Biochemist: We start with an antibody Fv against the core-binding domain of the XerD-like tyrosine recombinase from Streptococcus mutans serotype c.

The target is: MITFISKFLASKSLTLNSQKSYLYDLQQFAEIIGEEVTPNKLKLYEQSLADLKVSAKKRKISAVNQFLFFLY

The starting design is: VH: QVQLVQSGAEVKKPGSSVKVSCKASGGTFSDYVFSWVRQAPGQGLEYLGYIRPIYGTTRYNQKFKGRVTITADKSTSTAYMELSSLRSEDTAVYYCARIEKNEKEESYFFYWGQGTMVTVSS VL: DVVMTQSPLSLPVTLGQPASISCRSSQSFQGLILVYQQYWFQQRPGQSPRRLIYKVSNRASGVPDRFSGSGSGTDFTLKISRVEAEDVGVYYCMQLFLPILTFGQGTKLEIK

Structure prediction before any mutation:
Amino acid sequence: MITFISKFLASKSLTLNSQKSYLYDLQQFAEIIGEEVTPNKLKLYEQSLADLKVSAKKRKISAVNQFLFFLY
Amino acid sequence: QVQLVQSGAEVKKPGSSVKVSCKASGGTFSDYVFSWVRQAPGQGLEYLGYIRPIYGTTRYNQKFKGRVTITADKSTSTAYMELSSLRSEDTAVYYCARIEKNEKEESYFFYWGQGTMVTVSS
Amino acid sequence: DVVMTQSPLSLPVTLGQPASISCRSSQSFQGLILVYQQYWFQQRPGQSPRRLIYKVSNRASGVPDRFSGSGSGTDFTLKISRVEAEDVGVYYCMQLFLPILTFGQGTKLEIK
Repeated sequence: MITFISKFLASKSLTLNSQKSYLYDLQQFAEIIGEEVTPNKLKLYEQSLADLKVSAKKRKISAVNQFLFFLY
Repeated sequence: QVQLVQSGAEVKKPGSSVKVSCKASGGTFSDYVFSWVRQAPGQGLEYLGYIRPIYGTTRYNQKFKGRVTITADKSTSTAYMELSSLRSEDTAVYYCARIEKNEKEESYFFYWGQGTMVTVSS
Repeated sequence: DVVMTQSPLSLPVTLGQPASISCRSSQSFQGLILVYQQYWFQQRPGQSPRRLIYKVSNRASGVPDRFSGSGSGTDFTLKISRVEAEDVGVYYCMQLFLPILTFGQGTKLEIK
């Protein structure tokens, strides 16, 4: 999973700040998920976001959404 | 034009195995996901598993406890599903489906084979 | 594991009348709309399944506008505004959790 993050970012036309934000969010996601995406691991990821502000949660979910659609 | 052509109907005895083929034409075979779904007579659709030929990765429905093996042959653009230790309840039409990403819709197209009837009887 | 539950399982309808089919998913993840995609499929007698609705409410190419999908979270609905004879078949709610498919039990639509 982690090995595909750079390929994903290269596929998008992003500002430097957006690339840094995506990279940070997707690295955190990959650390929680590991090798295989499962519904149970996605629940763990969702729980890890519970105390975040709505805007930060939306940003992280948007990054994960785009990345997983890229992978599959 | 995308076409998935499956092997012909089979009659099998309990305890034996069956291997159904699904030959794909159109597009680059290794770029897609190939899924297998079955439908017992008068029943709904039941997922068996998938293969991604580009990575050789598979995942199976745990209901079958290792009785299902899904493979692909890139040189012939053919996916295979093998079901072992057959039982009468495995009597069904077996479909292959090619799942193709649609970037514009941000969704997937589904291309289905014609189905293969497998009958398991004594 | 994800379970998709449809209601009703049998739906006799008079020609020209509306029809409605409900579907409930046992799981959702708010905001992962590209990862957890909801579909409706039609299977006419003797045929392979056909994609009707993708991403909750979008009609697939060639699907008449009398078909509509709606829903959010875990609850989804397929409606047919005026049932025609060609609509006979089985309708499946399906959730794609990339790349795993989960089907509802199916709803058999018949003309009475």

How does it sit?

Structural biologist: All structures and binding changes here are computed, not measured. HC and LC mark the antibody's heavy and light chains, each numbered sequentially; unprefixed residues are the target's. LC CDR-L1 lies across the helical surface bearing L42, I61 and N65. HC CDR-H3 meets F69 and Y72, LC CDR-L3 touches P39 and Y72, and HC R59 forms a salt bridge with E36.

Biochemist: What does the first step, HC K101L + LC L32H, do?

Structural biologist: HC K101 hydrogen-bonds to the backbone of F69, F70 and Y72, while LC L32 nestles against L42, I61, V64 and N65. The pair is predicted to bind far worse. No reliable pose emerges, but losing the lysine's hydrogen bonds or putting histidine on a greasy patch could each be costly.

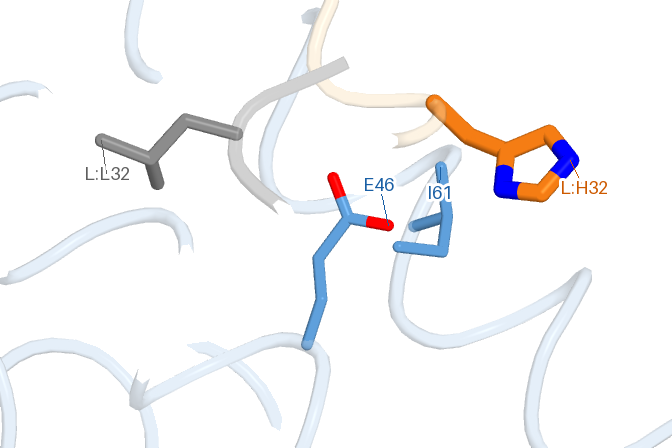
LC L32H is shown near E46 and I61, with the old side chain gray, the new one orange and target residues blue. Throughout, dashed lines are the polar contacts of just the one model drawn; the text goes by what most predictions agree on, which may be fewer bonds.

Biochemist: And LC I33G?

Structural biologist: LC I33 bonds to N65 through its backbone. The mutation is computed to be favorable, giving our new working design. Glycine only grazes N65, and LC L98 gains contact with F69. Perhaps the added flexibility helps the loop settle.

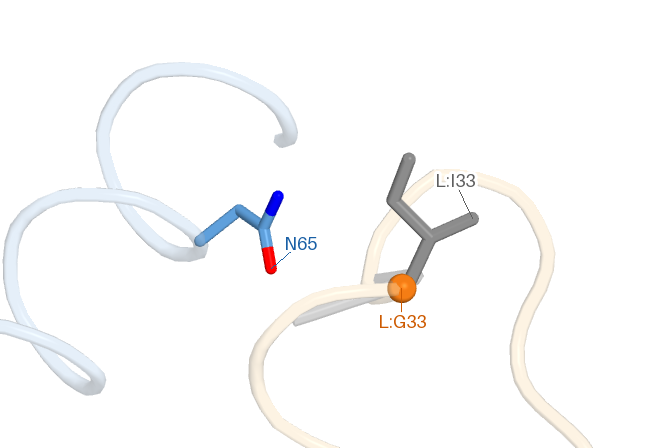
LC I33G is shown beside N65.

Biochemist: What about HC K104E + LC L32M?

Structural biologist: HC K104 has no lasting contact, and LC L32 occupies the patch around I61. Predicted binding is about the same, so neither is kept. The glutamate also stays free, while methionine retains I61, V64 and N65 but loses L42, apparently an adequate hydrophobic substitute.

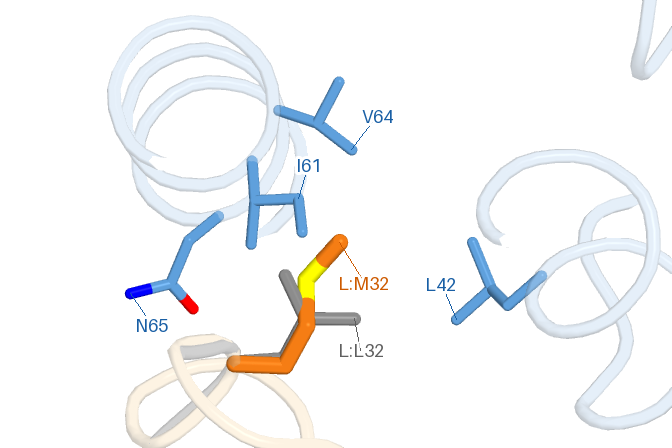
LC L32M appears with L42, I61, V64 and N65.

Biochemist: How does LC G31T + LC Q37V fare?

Structural biologist: LC G31 makes a backbone hydrogen bond to N65, and LC Q37 brushes F69. This is a large predicted loss. Threonine instead bonds to E46 and touches K57, valine has no stable contact, and HC K101 loses its bond to Y72. The loop may need glycine's freedom, though either mutation could be responsible.

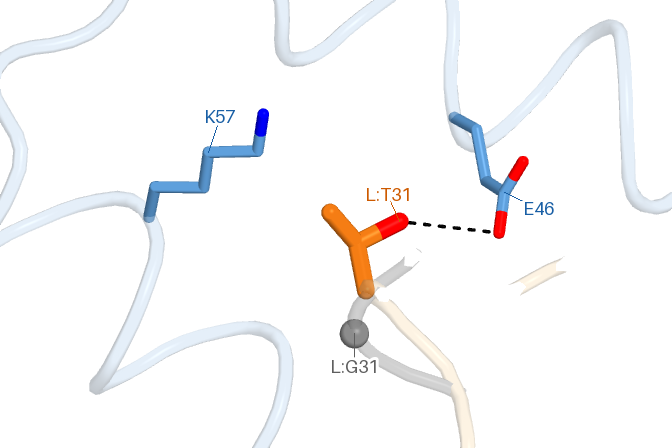
LC G31T is drawn with E46 and K57.

Biochemist: And LC F29Q + LC L34D?

Structural biologist: LC F29 rests on L42, E46 and I61; LC L34 lies against N65 and F69, its backbone bonding to N65. The calculation strongly disfavors the pair. With no trustworthy pose, I can only suspect the cost of burying aspartate's charge near F69.

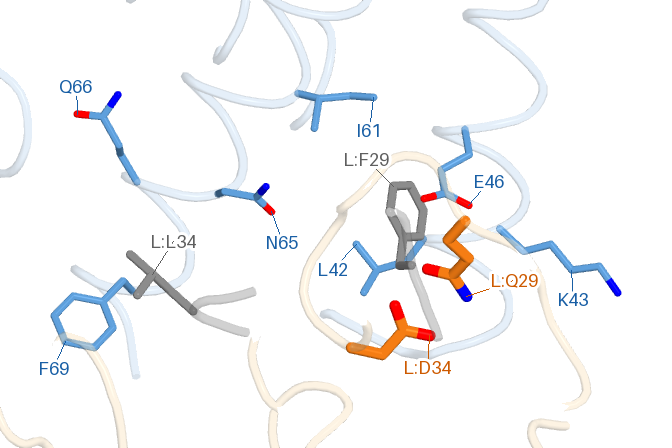
LC F29Q + LC L34D are shown with target residues including L42, I61, N65 and F69.

Biochemist: What does LC L32M do alone?

Structural biologist: The leucine touches L42, I61, V64 and N65. Predicted binding is essentially unchanged, so leucine stays. Methionine again holds all but L42, and new contacts nearby, including a backbone bond from LC V35 to N65, may compensate.

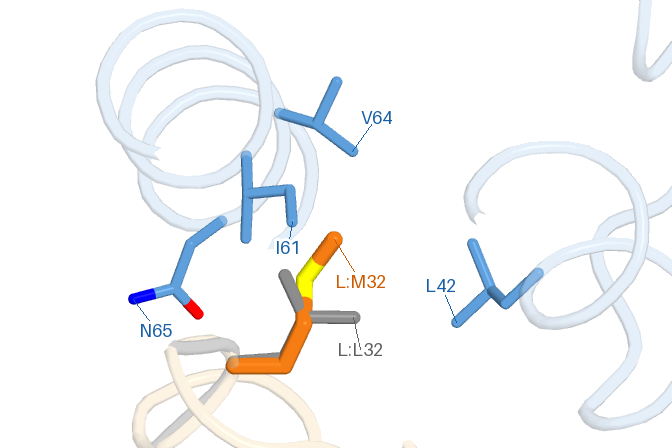
LC L32M is seen among L42, I61, V64 and N65.

Biochemist: And HC E106N?

Structural biologist: HC E106 leans on F69. The mutation is computed to be about neutral and is not kept. Asparagine leans there too, suggesting that this contact needs no charge.

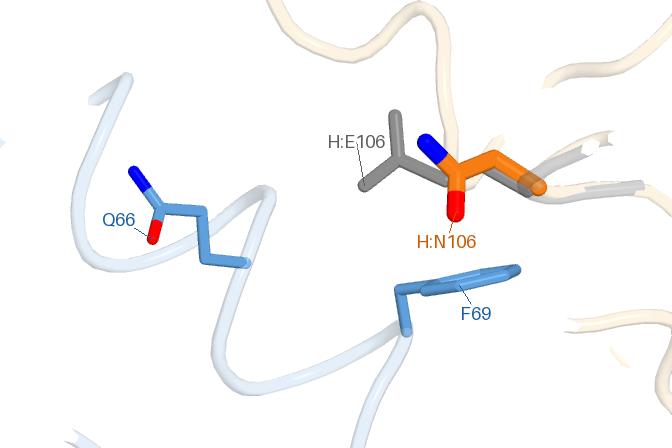
HC E106N appears beside Q66 and F69.

Biochemist: What happens with LC F29Q + LC P99N?

Structural biologist: LC F29 covers L42, E46 and I61, and LC P99 sits against Y72. The step is predicted to strengthen binding, and both mutations join the working design. Yet glutamine makes no persistent contact, and asparagine only skims Y72. LC V35 gains a backbone bond to N65, but HC K101 loses one to Y72, so the contacts don't readily explain the result.

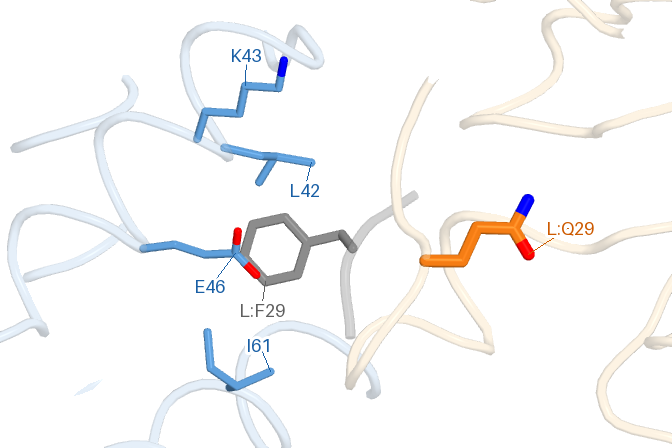
LC F29Q is drawn with L42, K43, E46 and I61.

Biochemist: How about HC Y108G + LC Q27Y?

Structural biologist: HC Y108 presses against F69 and Y72 and bonds to the Y72 backbone; LC Q27 just reaches P39 and K43. This variant is predicted to bind worse and is dropped. The new tyrosine meets P39, but glycine loses hold of the target, and HC R52 replaces HC K101 in bonding to F69 and F70. Losing the HC ring is the likelier cause.

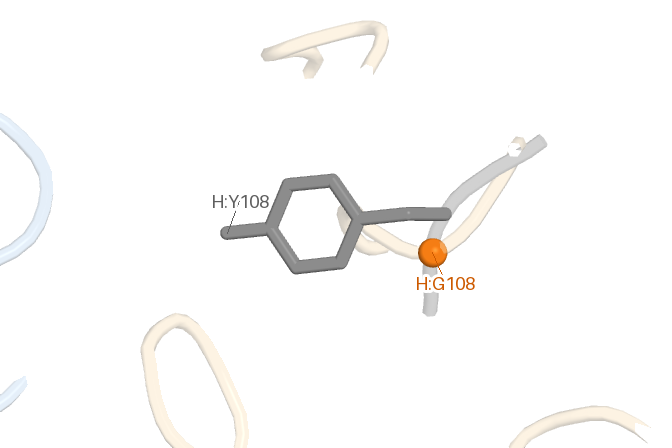
HC Y108G is shown, with no target residue near enough to draw.

Biochemist: And HC S107I + LC F97Q?

Structural biologist: HC S107 grazes F69, while LC F97 spans T38, P39 and L42. The pair is computed to be highly unfavorable. Isoleucine still only grazes F69, and glutamine keeps just P39, which points toward lost aromatic packing.

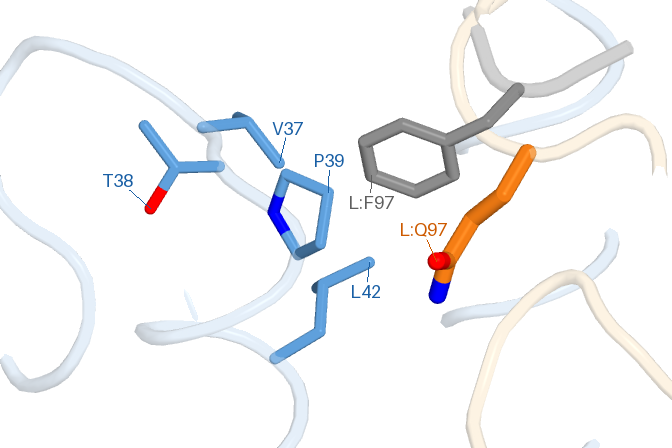
LC F97Q appears with V37, T38, P39 and L42.

Biochemist: What does HC Y55N do?

Structural biologist: HC Y55 touches F4. Predicted binding hardly moves, and the working design stands. Asparagine gives up F4, so that contact seems to contribute little.

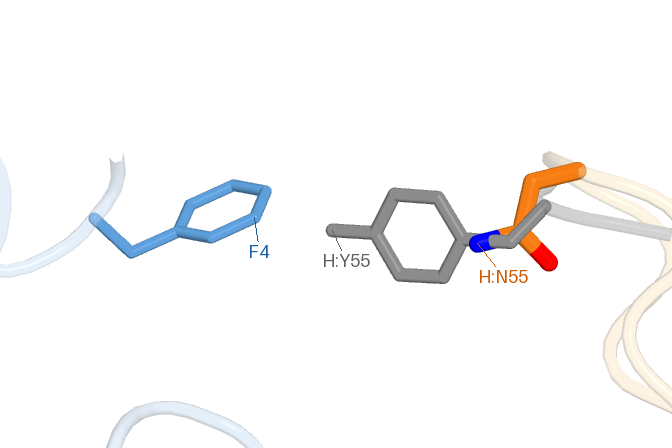
HC Y55N is shown near F4.

Biochemist: And LC Q29F + LC L32M?

Structural biologist: LC Q29 has no regular partner, and LC L32 now touches I61 and N65. There is a slight predicted gain, and both are kept. The restored phenylalanine covers L42, K43, E46 and I61, while methionine adds V64. Since methionine was neutral earlier, the ring may be what helps, though this step doesn't isolate it.

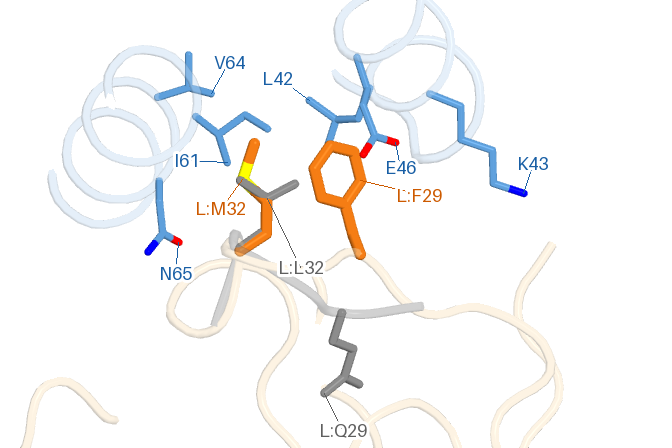
LC Q29F + LC L32M are drawn with L42, K43, E46, I61, V64 and N65.

Biochemist: What about HC R59Y + LC M32T?

Structural biologist: HC R59 pairs with E36 and bonds to the V37 backbone; LC M32 lies on I61, V64 and N65. These mutations are predicted to weaken binding greatly. Tyrosine finds no stable partner, and threonine shifts to hydrogen-bond with E46. Both the broken salt bridge and the rearranged hydrophobic packing could matter.

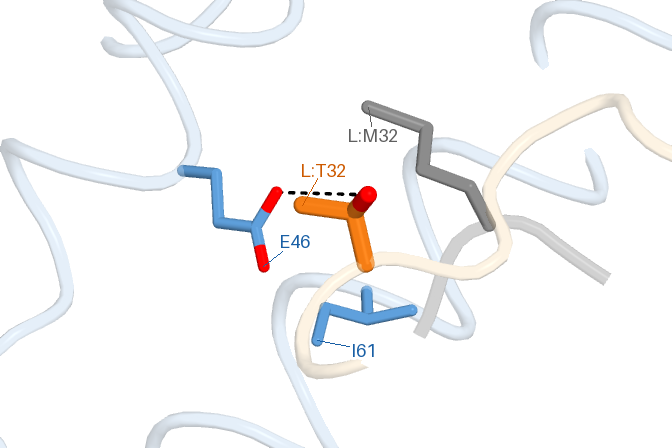
LC M32T appears with E46 and I61.

Biochemist: And HC S107Y?

Structural biologist: The serine makes only glancing contact with F69. The calculation finds little difference, so serine stays. Tyrosine also just brushes F69, so its bulk apparently adds little.

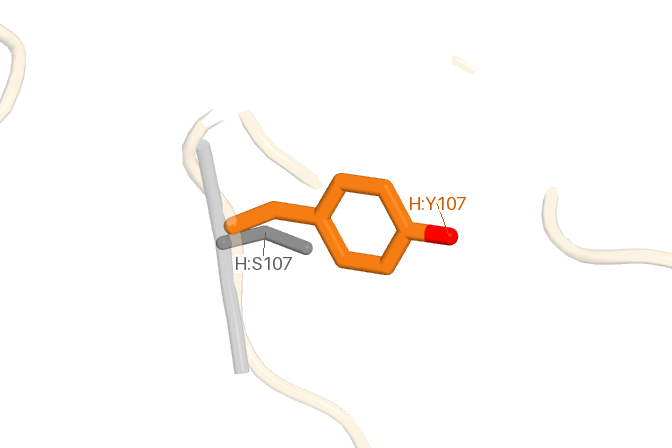
HC S107Y is shown, with no target residue within drawing range.

Biochemist: Which design is best overall?

Structural biologist: The one carrying LC L32M + LC I33G + LC P99N, which is predicted to bind far better than the start, with a confidently modelled interface. LC N99 here lies against Y72 and bonds to its backbone. It is the only difference from the neutral variant that tested LC L32M alone, which suggests that it contributes.

The sequence is: VH: QVQLVQSGAEVKKPGSSVKVSCKASGGTFSDYVFSWVRQAPGQGLEYLGYIRPIYGTTRYNQKFKGRVTITADKSTSTAYMELSSLRSEDTAVYYCARIEKNEKEESYFFYWGQGTMVTVSS VL: DVVMTQSPLSLPVTLGQPASISCRSSQSFQGMGLVYQQYWFQQRPGQSPRRLIYKVSNRASGVPDRFSGSGSGTDFTLKISRVEAEDVGVYYCMQLFLNILTFGQGTKLEIK

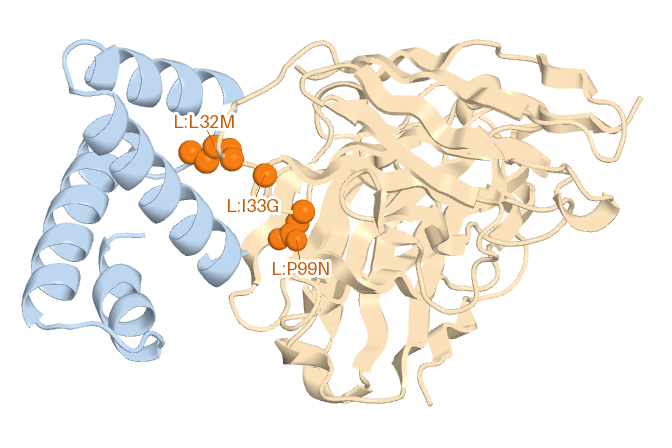
The whole final complex shows the target in pale blue, the binder in pale orange and side chains differing from the start as orange spheres.

Biochemist: So what does this target want from a binder?

Structural biologist: The predictions favor hydrophobic cover for its helical surface: leucine or methionine at LC 32, leucine at LC 34, and phenylalanine at LC 97 and, less decisively, LC 29. They favor glycine at LC 33 and probably LC 31, in a loop whose backbone bonds to N65. Around F69 and Y72, they prefer an aromatic HC Y108 and hydrogen bonds from HC K101 and LC N99, with a positive HC R59 facing E36. HC 55, 104, 106 and 107 look more tolerant. They argue against polar or charged replacements at LC 32, 34 and 97, and against removing those HC anchors, although all these warnings rest on paired mutations.